Reading an antibody interface with a DUF2508 protein

The starting design is an antibody Fv that sits against a largely helical surface of a DUF2508 domain-containing protein from Paenibacillus. All structures and binding effects here are computed by a model, not measured.

Target: MVWWKWWNRRTREQQEQVVSEKMMLYREICAAKNDWENAHALFQEAVEADEVDYAIYMLEATEKRYDMLLKRAKRTNLSVLTLSA

Starting design: VH: EVQLVESGGGLVQPGGSLRLSCAASGYTDETYYMNWVRQAPGKGLEWMGWINSGISTTIYADSVKGRFTFSLDTSKSTAYLQMNSLRAEDTAVYYCARSKFTRALEYWGQGTLVTVSS VL: DIQMTQSPSSLSASVGDRVTITCKASQNVNSYLAWYQQKPGKAPKALIYSASTLQSGVPYRFSGSGSGTDFTLTISSLQPEDFATYYCQQLYSKTQTFGQGTKVEIK

Here is the predicted structure of the unmutated complex.
Amino acid sequence: MVWWKWWNRRTREQQEQVVSEKMMLYREICAAKNDWENAHALFQEAVEADEVDYAIYMLEATEKRYDMLLKRAKRTNLSVLTLSA
Amino acid sequence: EVQLVESGGGLVQPGGSLRLSCAASGYTDETYYMNWVRQAPGKGLEWMGWINSGISTTIYADSVKGRFTFSLDTSKSTAYLQMNSLRAEDTAVYYCARSKFTRALEYWGQGTLVTVSS
Amino acid sequence: DIQMTQSPSSLSASVGDRVTITCKASQNVNSYLAWYQQKPGKAPKALIYSASTLQSGVPYRFSGSGSGTDFTLTISSLQPEDFATYYCQQLYSKTQTFGQGTKVEIK
Repeated sequence: MVWWKWWNRRTREQQEQVVSEKMMLYREICAAKNDWENAHALFQEAVEADEVDYAIYMLEATEKRYDMLLKRAKRTNLSVLTLSA
Repeated sequence: EVQLVESGGGLVQPGGSLRLSCAASGYTDETYYMNWVRQAPGKGLEWMGWINSGISTTIYADSVKGRFTFSLDTSKSTAYLQMNSLRAEDTAVYYCARSKFTRALEYWGQGTLVTVSS
Repeated sequence: DIQMTQSPSSLSASVGDRVTITCKASQNVNSYLAWYQQKPGKAPKALIYSASTLQSGVPYRFSGSGSGTDFTLTISSLQPEDFATYYCQQLYSKTQTFGQGTKVEIK
């Protein structure tokens, strides 16, 4: 086995891991956005006081998680605009 | 630090249309709700609804539902209020205001006057 | 919609007076209530959110209390800059609503 092939394979594997980690973060952000949208739908349908209060807690939690993930994406140079599309 | 500036107000005839802009300046890395609030001359505040910067969800007050549309261009940090089928009772100062969910409207623009008159 | 009714509609007071404004909701709003101050020709300014939490930079003479349907804004010692109109707002329901306002005038 030549050192060139080993070195090239290792470099390729490192690049593939970075791409995989960014894709995992992207998918997590999309899931968090969907959960936040679902929490808004829950709030829209809520009628009784306990339902409204539950929906508000869900909205606050899902919004916080979405904001947290967006801040993480900024630190790792993942474009937020591509996630909005 | 966040500053909001409304523009696009003016005189318009009944049945007409008008588009207001709300330009934001100052940095934020958090999502927000952009609210629209109006105040008829000598009257109180009327909440018209909001649009969220992170998701496409909007809420409209019944008084404007179907006639007014909110939109947001996050790349320009600008919110828009499209007003159609305007009536004399829509005459007011129109404010944009930013909030987090269930918190007070923390940042307000200076307002822009819309006059609907023949 | 949840109706918010403020009392009084207006009041006259002197500098140094303790001023109390009430806001009553037609339905339970838990503690999702805000208070605003507005001076003529100016945009409103947030004073209080969550019924009793003071906005940053708001003087400590302002305080809020209550939960459910009955809420109070208190100014412990009225200052010249406090002559304004005050609004409550519920943020509990889908359609948020303001009270009709309370005008605080110089006596």

Numbering runs sequentially along each chain. Binder residues are marked VH or VL, and unmarked residues belong to the target.

CDR-H1 lies along the target's D67, K71 and K74, while CDR-H2 covers W36 and H40. From CDR-H3, VH F101 rests against a hydrophobic patch of F43, I56 and L59. The VL loops reach Q44, A49, V52, D53 and I56. Each design is built from the best so far, called the reference, which is initially the starting design.

The first design makes three VH replacements: Y to S at position 33, T to I at 57 and F to K at 101. It is predicted to lose much affinity. In the reference, VH Y33 hydrogen bonds to H40 and VH T57 touches it. No reliable pose emerges for the variant. Putting a charge into the hydrophobic patch is a plausible cost, but the three effects cannot be separated.

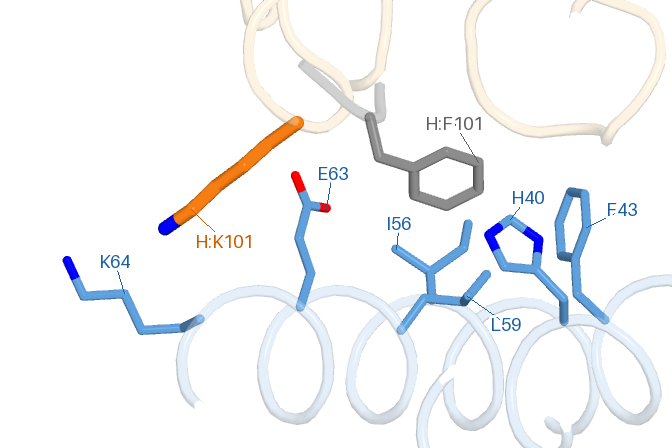
VH F to K at position 101, laid onto the earlier pose near target F43, I56 and L59, with the old side chain gray, the new one orange and the target blue. The close-ups each come from a single predicted structure, whose polar contacts are dashed; the description keeps to bonds found in a majority of the models.

With I to V at VH position 55, in CDR-H2, predicted affinity comes out about even. Isoleucine touches K33, W36, E37 and H40, whereas valine reaches only W36 and E37. The outer contacts appear dispensable, and the reference stands.

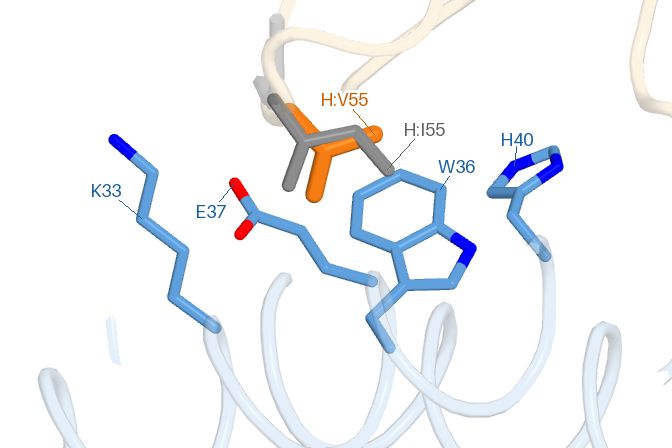
VH I to V at position 55, with target K33, W36, E37 and H40.

Pairing D to Y at VH position 29 with I to S at VH 55 has a strongly unfavorable predicted effect. VH D29 originally lies against K71, but the variant cannot be placed with confidence. Serine may offer W36 too little nonpolar surface.

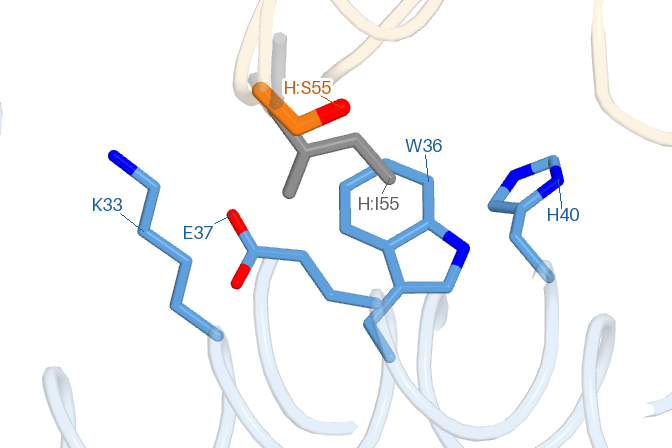
VH I to S at position 55, laid onto the earlier pose near target W36 and E37.

Under Y to D at VH position 27 and T to R at VH 31, binding is expected to be disfavored. In the reference, VH Y27 hydrogen bonds to K74, and VH T31 nestles against W36 and Y66 while bonding to D67. The new pose is uncertain, though arginine may be too large for that space.

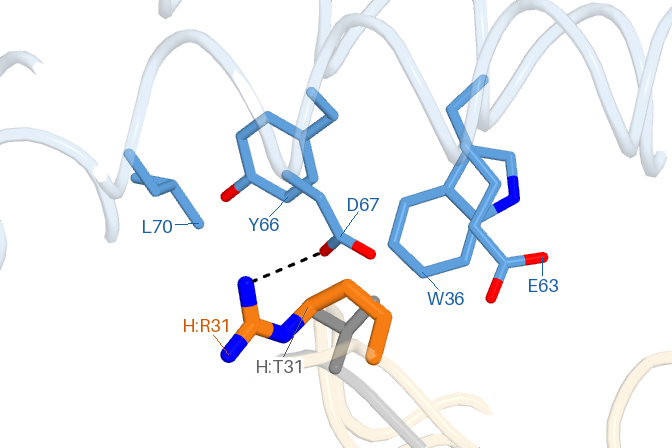
VH T to R at position 31, with target W36, Y66 and D67.

The variant with Y to R at VH position 33 and K to V at VH 100 is predicted to lose affinity. It gives up both the ring beside H40 and the lysine that forms salt bridges with E63 and D67. Without a trustworthy pose, we cannot tell which matters more.

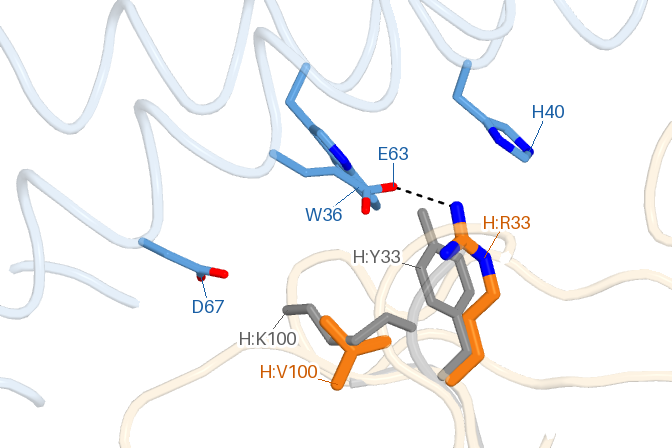
VH Y to R at position 33 and K to V at 100, with target H40, E63 and D67.

For K to H at VH position 100 alone, computed affinity comes out roughly level. Histidine makes no steady target contact, but VH Y33 gains a hydrogen bond to E63 and VH I59 meets F43. These may compensate for the lost salt bridges. The reference is unchanged.

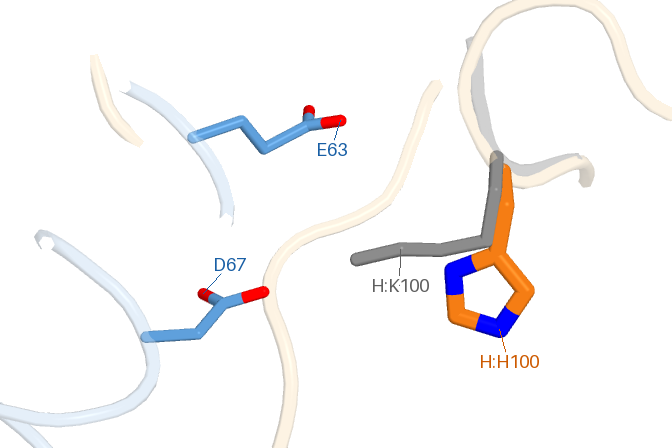
VH K to H at position 100, with target E63 and D67.

Next come N to V at VH position 52, I to F at VH 55 and T to S at VH 102, with a very unfavorable predicted effect. Originally VH N52 touches W36, while VH T102 touches I56 and hydrogen bonds to E60. Phenylalanine might crowd the helix around W36, but the pose is too doubtful to show this.

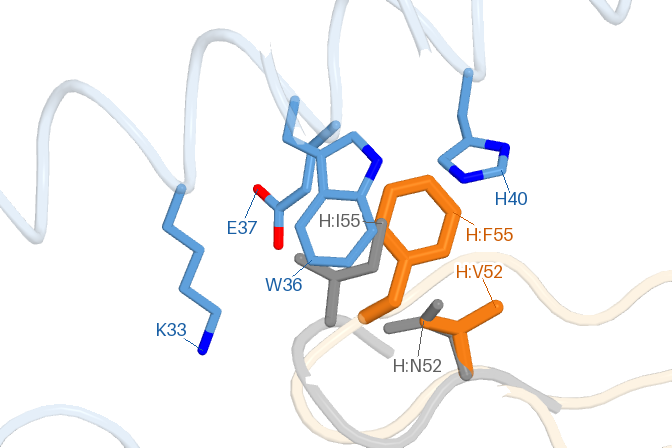
VH I to F at position 55 and N to V at 52, laid onto the earlier pose near target W36, E37 and H40.

Under N to I at VL position 30, in CDR-L1, binding is predicted to be favored. Asparagine hydrogen bonds to D53. Isoleucine instead lies against A49 and D53, and VL Y92 also settles against A49. Covering this small nonpolar surface seems worth more than a hydrogen bond that water can replace. This design becomes the reference.

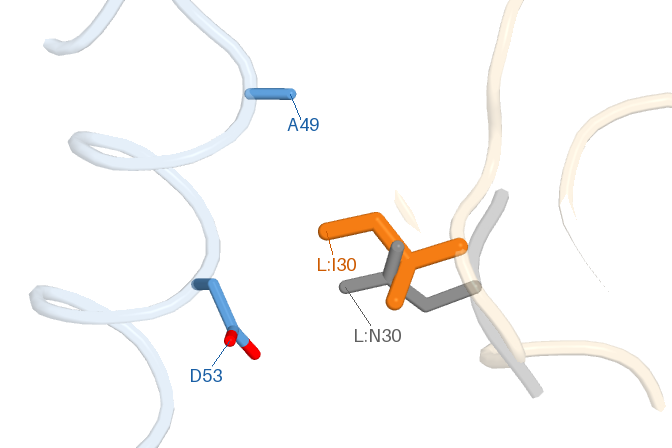
VL N to I at position 30, with target A49 and D53.

Combining D to Y at VH position 29 with Y to F at VL 92 is expected to keep about the same affinity. VH Y29 reaches K74 as well as K71, although VH E30 no longer rests against K71. VL F92 still covers A49 and V52, suggesting that the hydroxyl is unnecessary. Neither replacement is kept, but tolerance of VH Y29 points toward VH S55 as the earlier liability.

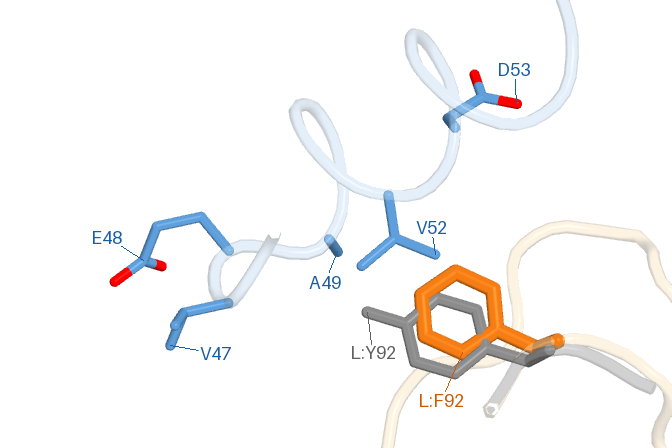
VL Y to F at position 92, with target A49, V52 and D53.

With N to T at VH position 52, I to P at VH 55 and I back to N at VL 30, predicted affinity comes out behind. Threonine retains W36, proline loses H40, and CDR-H1 loses contacts with K71 and K74. Asparagine restores the D53 hydrogen bond but gives up A49, so undoing the previous gain probably contributes.

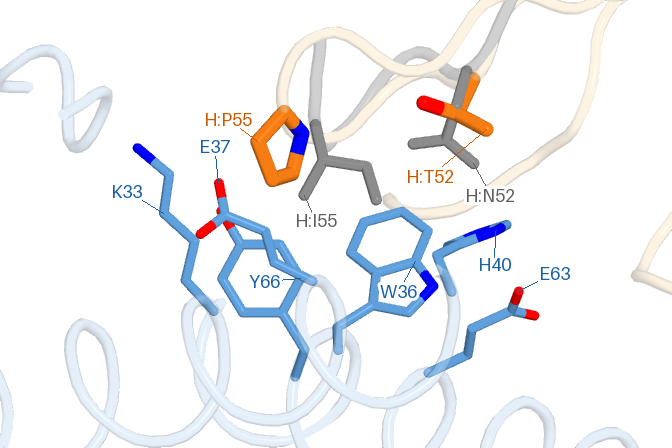
VH I to P at position 55 and N to T at 52, with target W36, E37 and H40.

The replacements Y to H at VL position 32 and Y to W at VL 92 are computed to be strongly unfavorable. Like the tyrosines, histidine bonds to D53 and touches I56, and tryptophan covers A49 and V52. The contacts do not explain this loss.

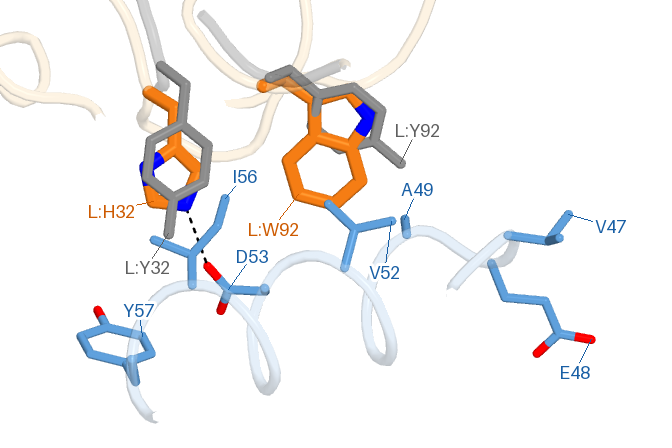
VL Y to W at position 92 and Y to H at 32, with target A49, V52, D53 and I56.

Under N to T at VH position 52 alone, predicted binding is essentially unaffected. Both side chains touch W36. Elsewhere, VH D29 gains a salt bridge to K74 and VL Y92 leaves A49. Threonine seems tolerated, but the reference stays.

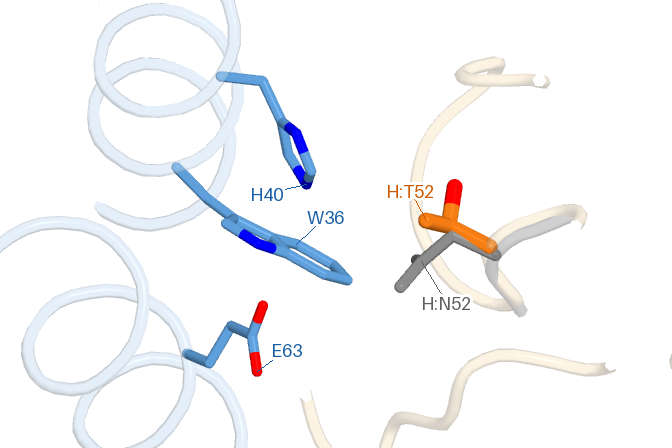
VH N to T at position 52, with target W36 and H40.

A design with E to Y at VH position 30, T to H at VH 31 and K to W at VL 94 is predicted to lose affinity. VH Y30 trades a salt bridge with K71 for contact with L70. VH H31 reaches E63 but lacks threonine's hydrogen bonds to D67. VL W94 still touches F43 and Q44 but loses the bond to the Q44 backbone. Added ring surface apparently fails to repay these polar losses.

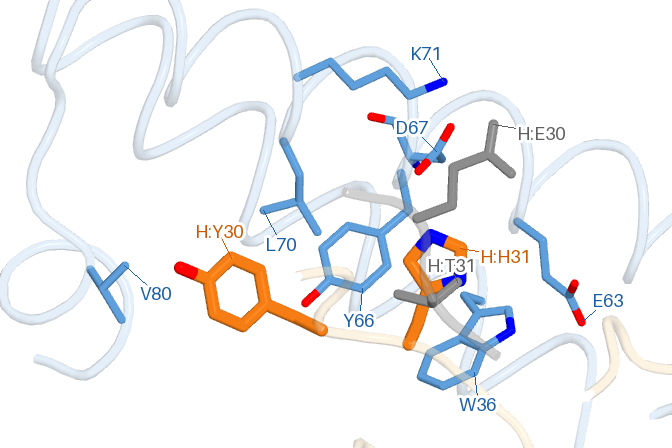
VH T to H at position 31 and E to Y at 30, with target D67, L70 and K71.

For E to K at VH position 30 with T to N at VH 31, modelled affinity comes out behind. Lysine removes a like-charge clash with D67, yet loses the K71 salt bridge and only grazes L70. Asparagine keeps a side-chain bond to D67 but loses the backbone bond and the Y66 contact. Neighboring contacts with K71 and K74 also vanish, suggesting that CDR-H1 sits less snugly.

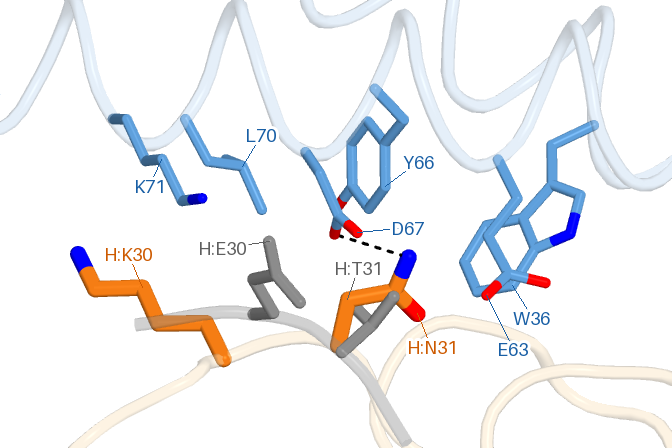
VH T to N at position 31 and E to K at 30, with target Y66, D67, L70 and K71.

Taken together, I to P at VH position 55, I to N at VL 30 and Y to R at VL 32 have an unfavorable predicted effect. Proline touches only W36 and E37, and asparagine again gives up A49. Arginine leaves D53 and I56 for a salt bridge with E60. New polar contacts seemingly do not offset the lost nonpolar ones.

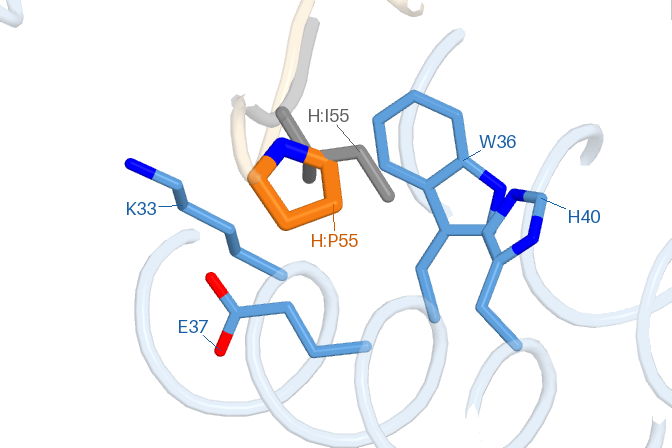
VH I to P at position 55, with target K33, W36, E37 and H40.

Under three CDR-H2 replacements, N to T at VH position 52, T to I at 57 and I to L at 59, binding is expected to be favored. VH T57 only brushes H40 and Q44 in the reference, whereas isoleucine lies against E37 and H40. VH T52 and VH L59 make only faint contact, and VH Y33 gains a hydrogen bond to W36. Fuller packing at VH 57 is a plausible cause, though it is not isolated. All three are carried into the new reference.

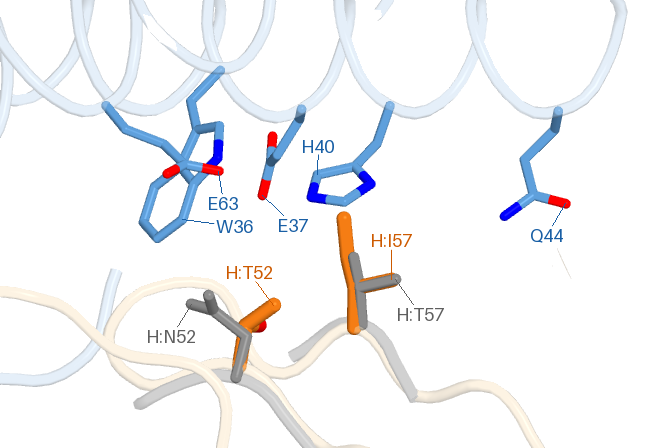
VH T to I at position 57 and N to T at 52, with target W36, E37 and H40.

The variant with T to A at VH position 31 and T to S at VH 102 is predicted to gain affinity. Alanine loses the side-chain bond to D67 but keeps the backbone bond and fits against W36, E63 and Y66. Serine releases I56 but still bonds to E60. VH F101 gains contact with H40 and a backbone hydrogen bond to E63. Smaller side chains may let the loops settle closer, though neither is tested alone. Both are kept.

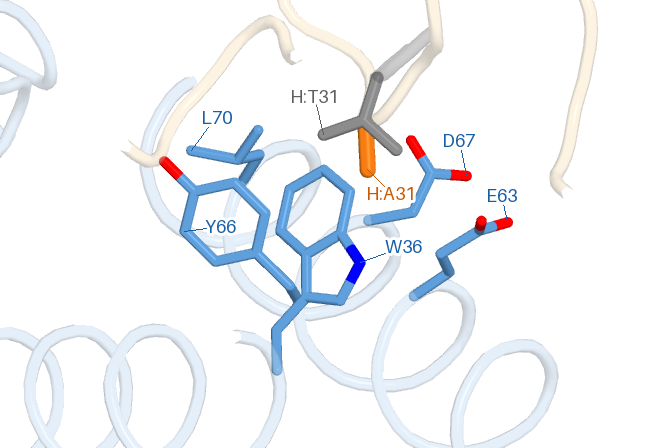
VH T to A at position 31, with target W36, E63, Y66 and D67.

This last reference is the best design overall. It is predicted to bind far better than the start, with moderate confidence in its interface.

Final design: VH: EVQLVESGGGLVQPGGSLRLSCAASGYTDEAYYMNWVRQAPGKGLEWMGWITSGISITLYADSVKGRFTFSLDTSKSTAYLQMNSLRAEDTAVYYCARSKFSRALEYWGQGTLVTVSS VL: DIQMTQSPSSLSASVGDRVTITCKASQNVISYLAWYQQKPGKAPKALIYSASTLQSGVPYRFSGSGSGTDFTLTISSLQPEDFATYYCQQLYSKTQTFGQGTKVEIK

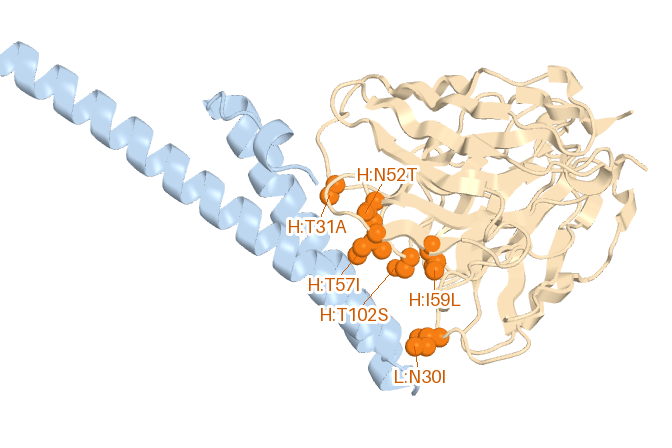
The final complex, with the target pale blue, the binder pale orange and side chains that differ from the start as orange spheres.

The predictions favor nonpolar coverage of this target, held in place by selected hydrogen bonds. The clearest case is isoleucine at VL 30, over A49. Around W36, E37 and H40, the favored arrangement is tyrosine at VH 33, isoleucine or valine at VH 55 and isoleucine at VH 57. The patch of F43, I56 and L59 is served by phenylalanine at VH 101, with VL Y32 covering I56 and tyrosine or phenylalanine at VL 92 covering V52. Small residues suit VH 31, whose backbone bonds to D67, and VH 102, whose hydroxyl bonds to E60.

The predictions discourage larger side chains at VH 31, charge at VH 101, serine, proline or phenylalanine at VH 55, and replacing VH Y33, VH E30 or VL Y32, although these warnings all come from combined replacements. Salt bridges alone are a poor guide, since those of VH K100 can be lost with little change in predicted affinity.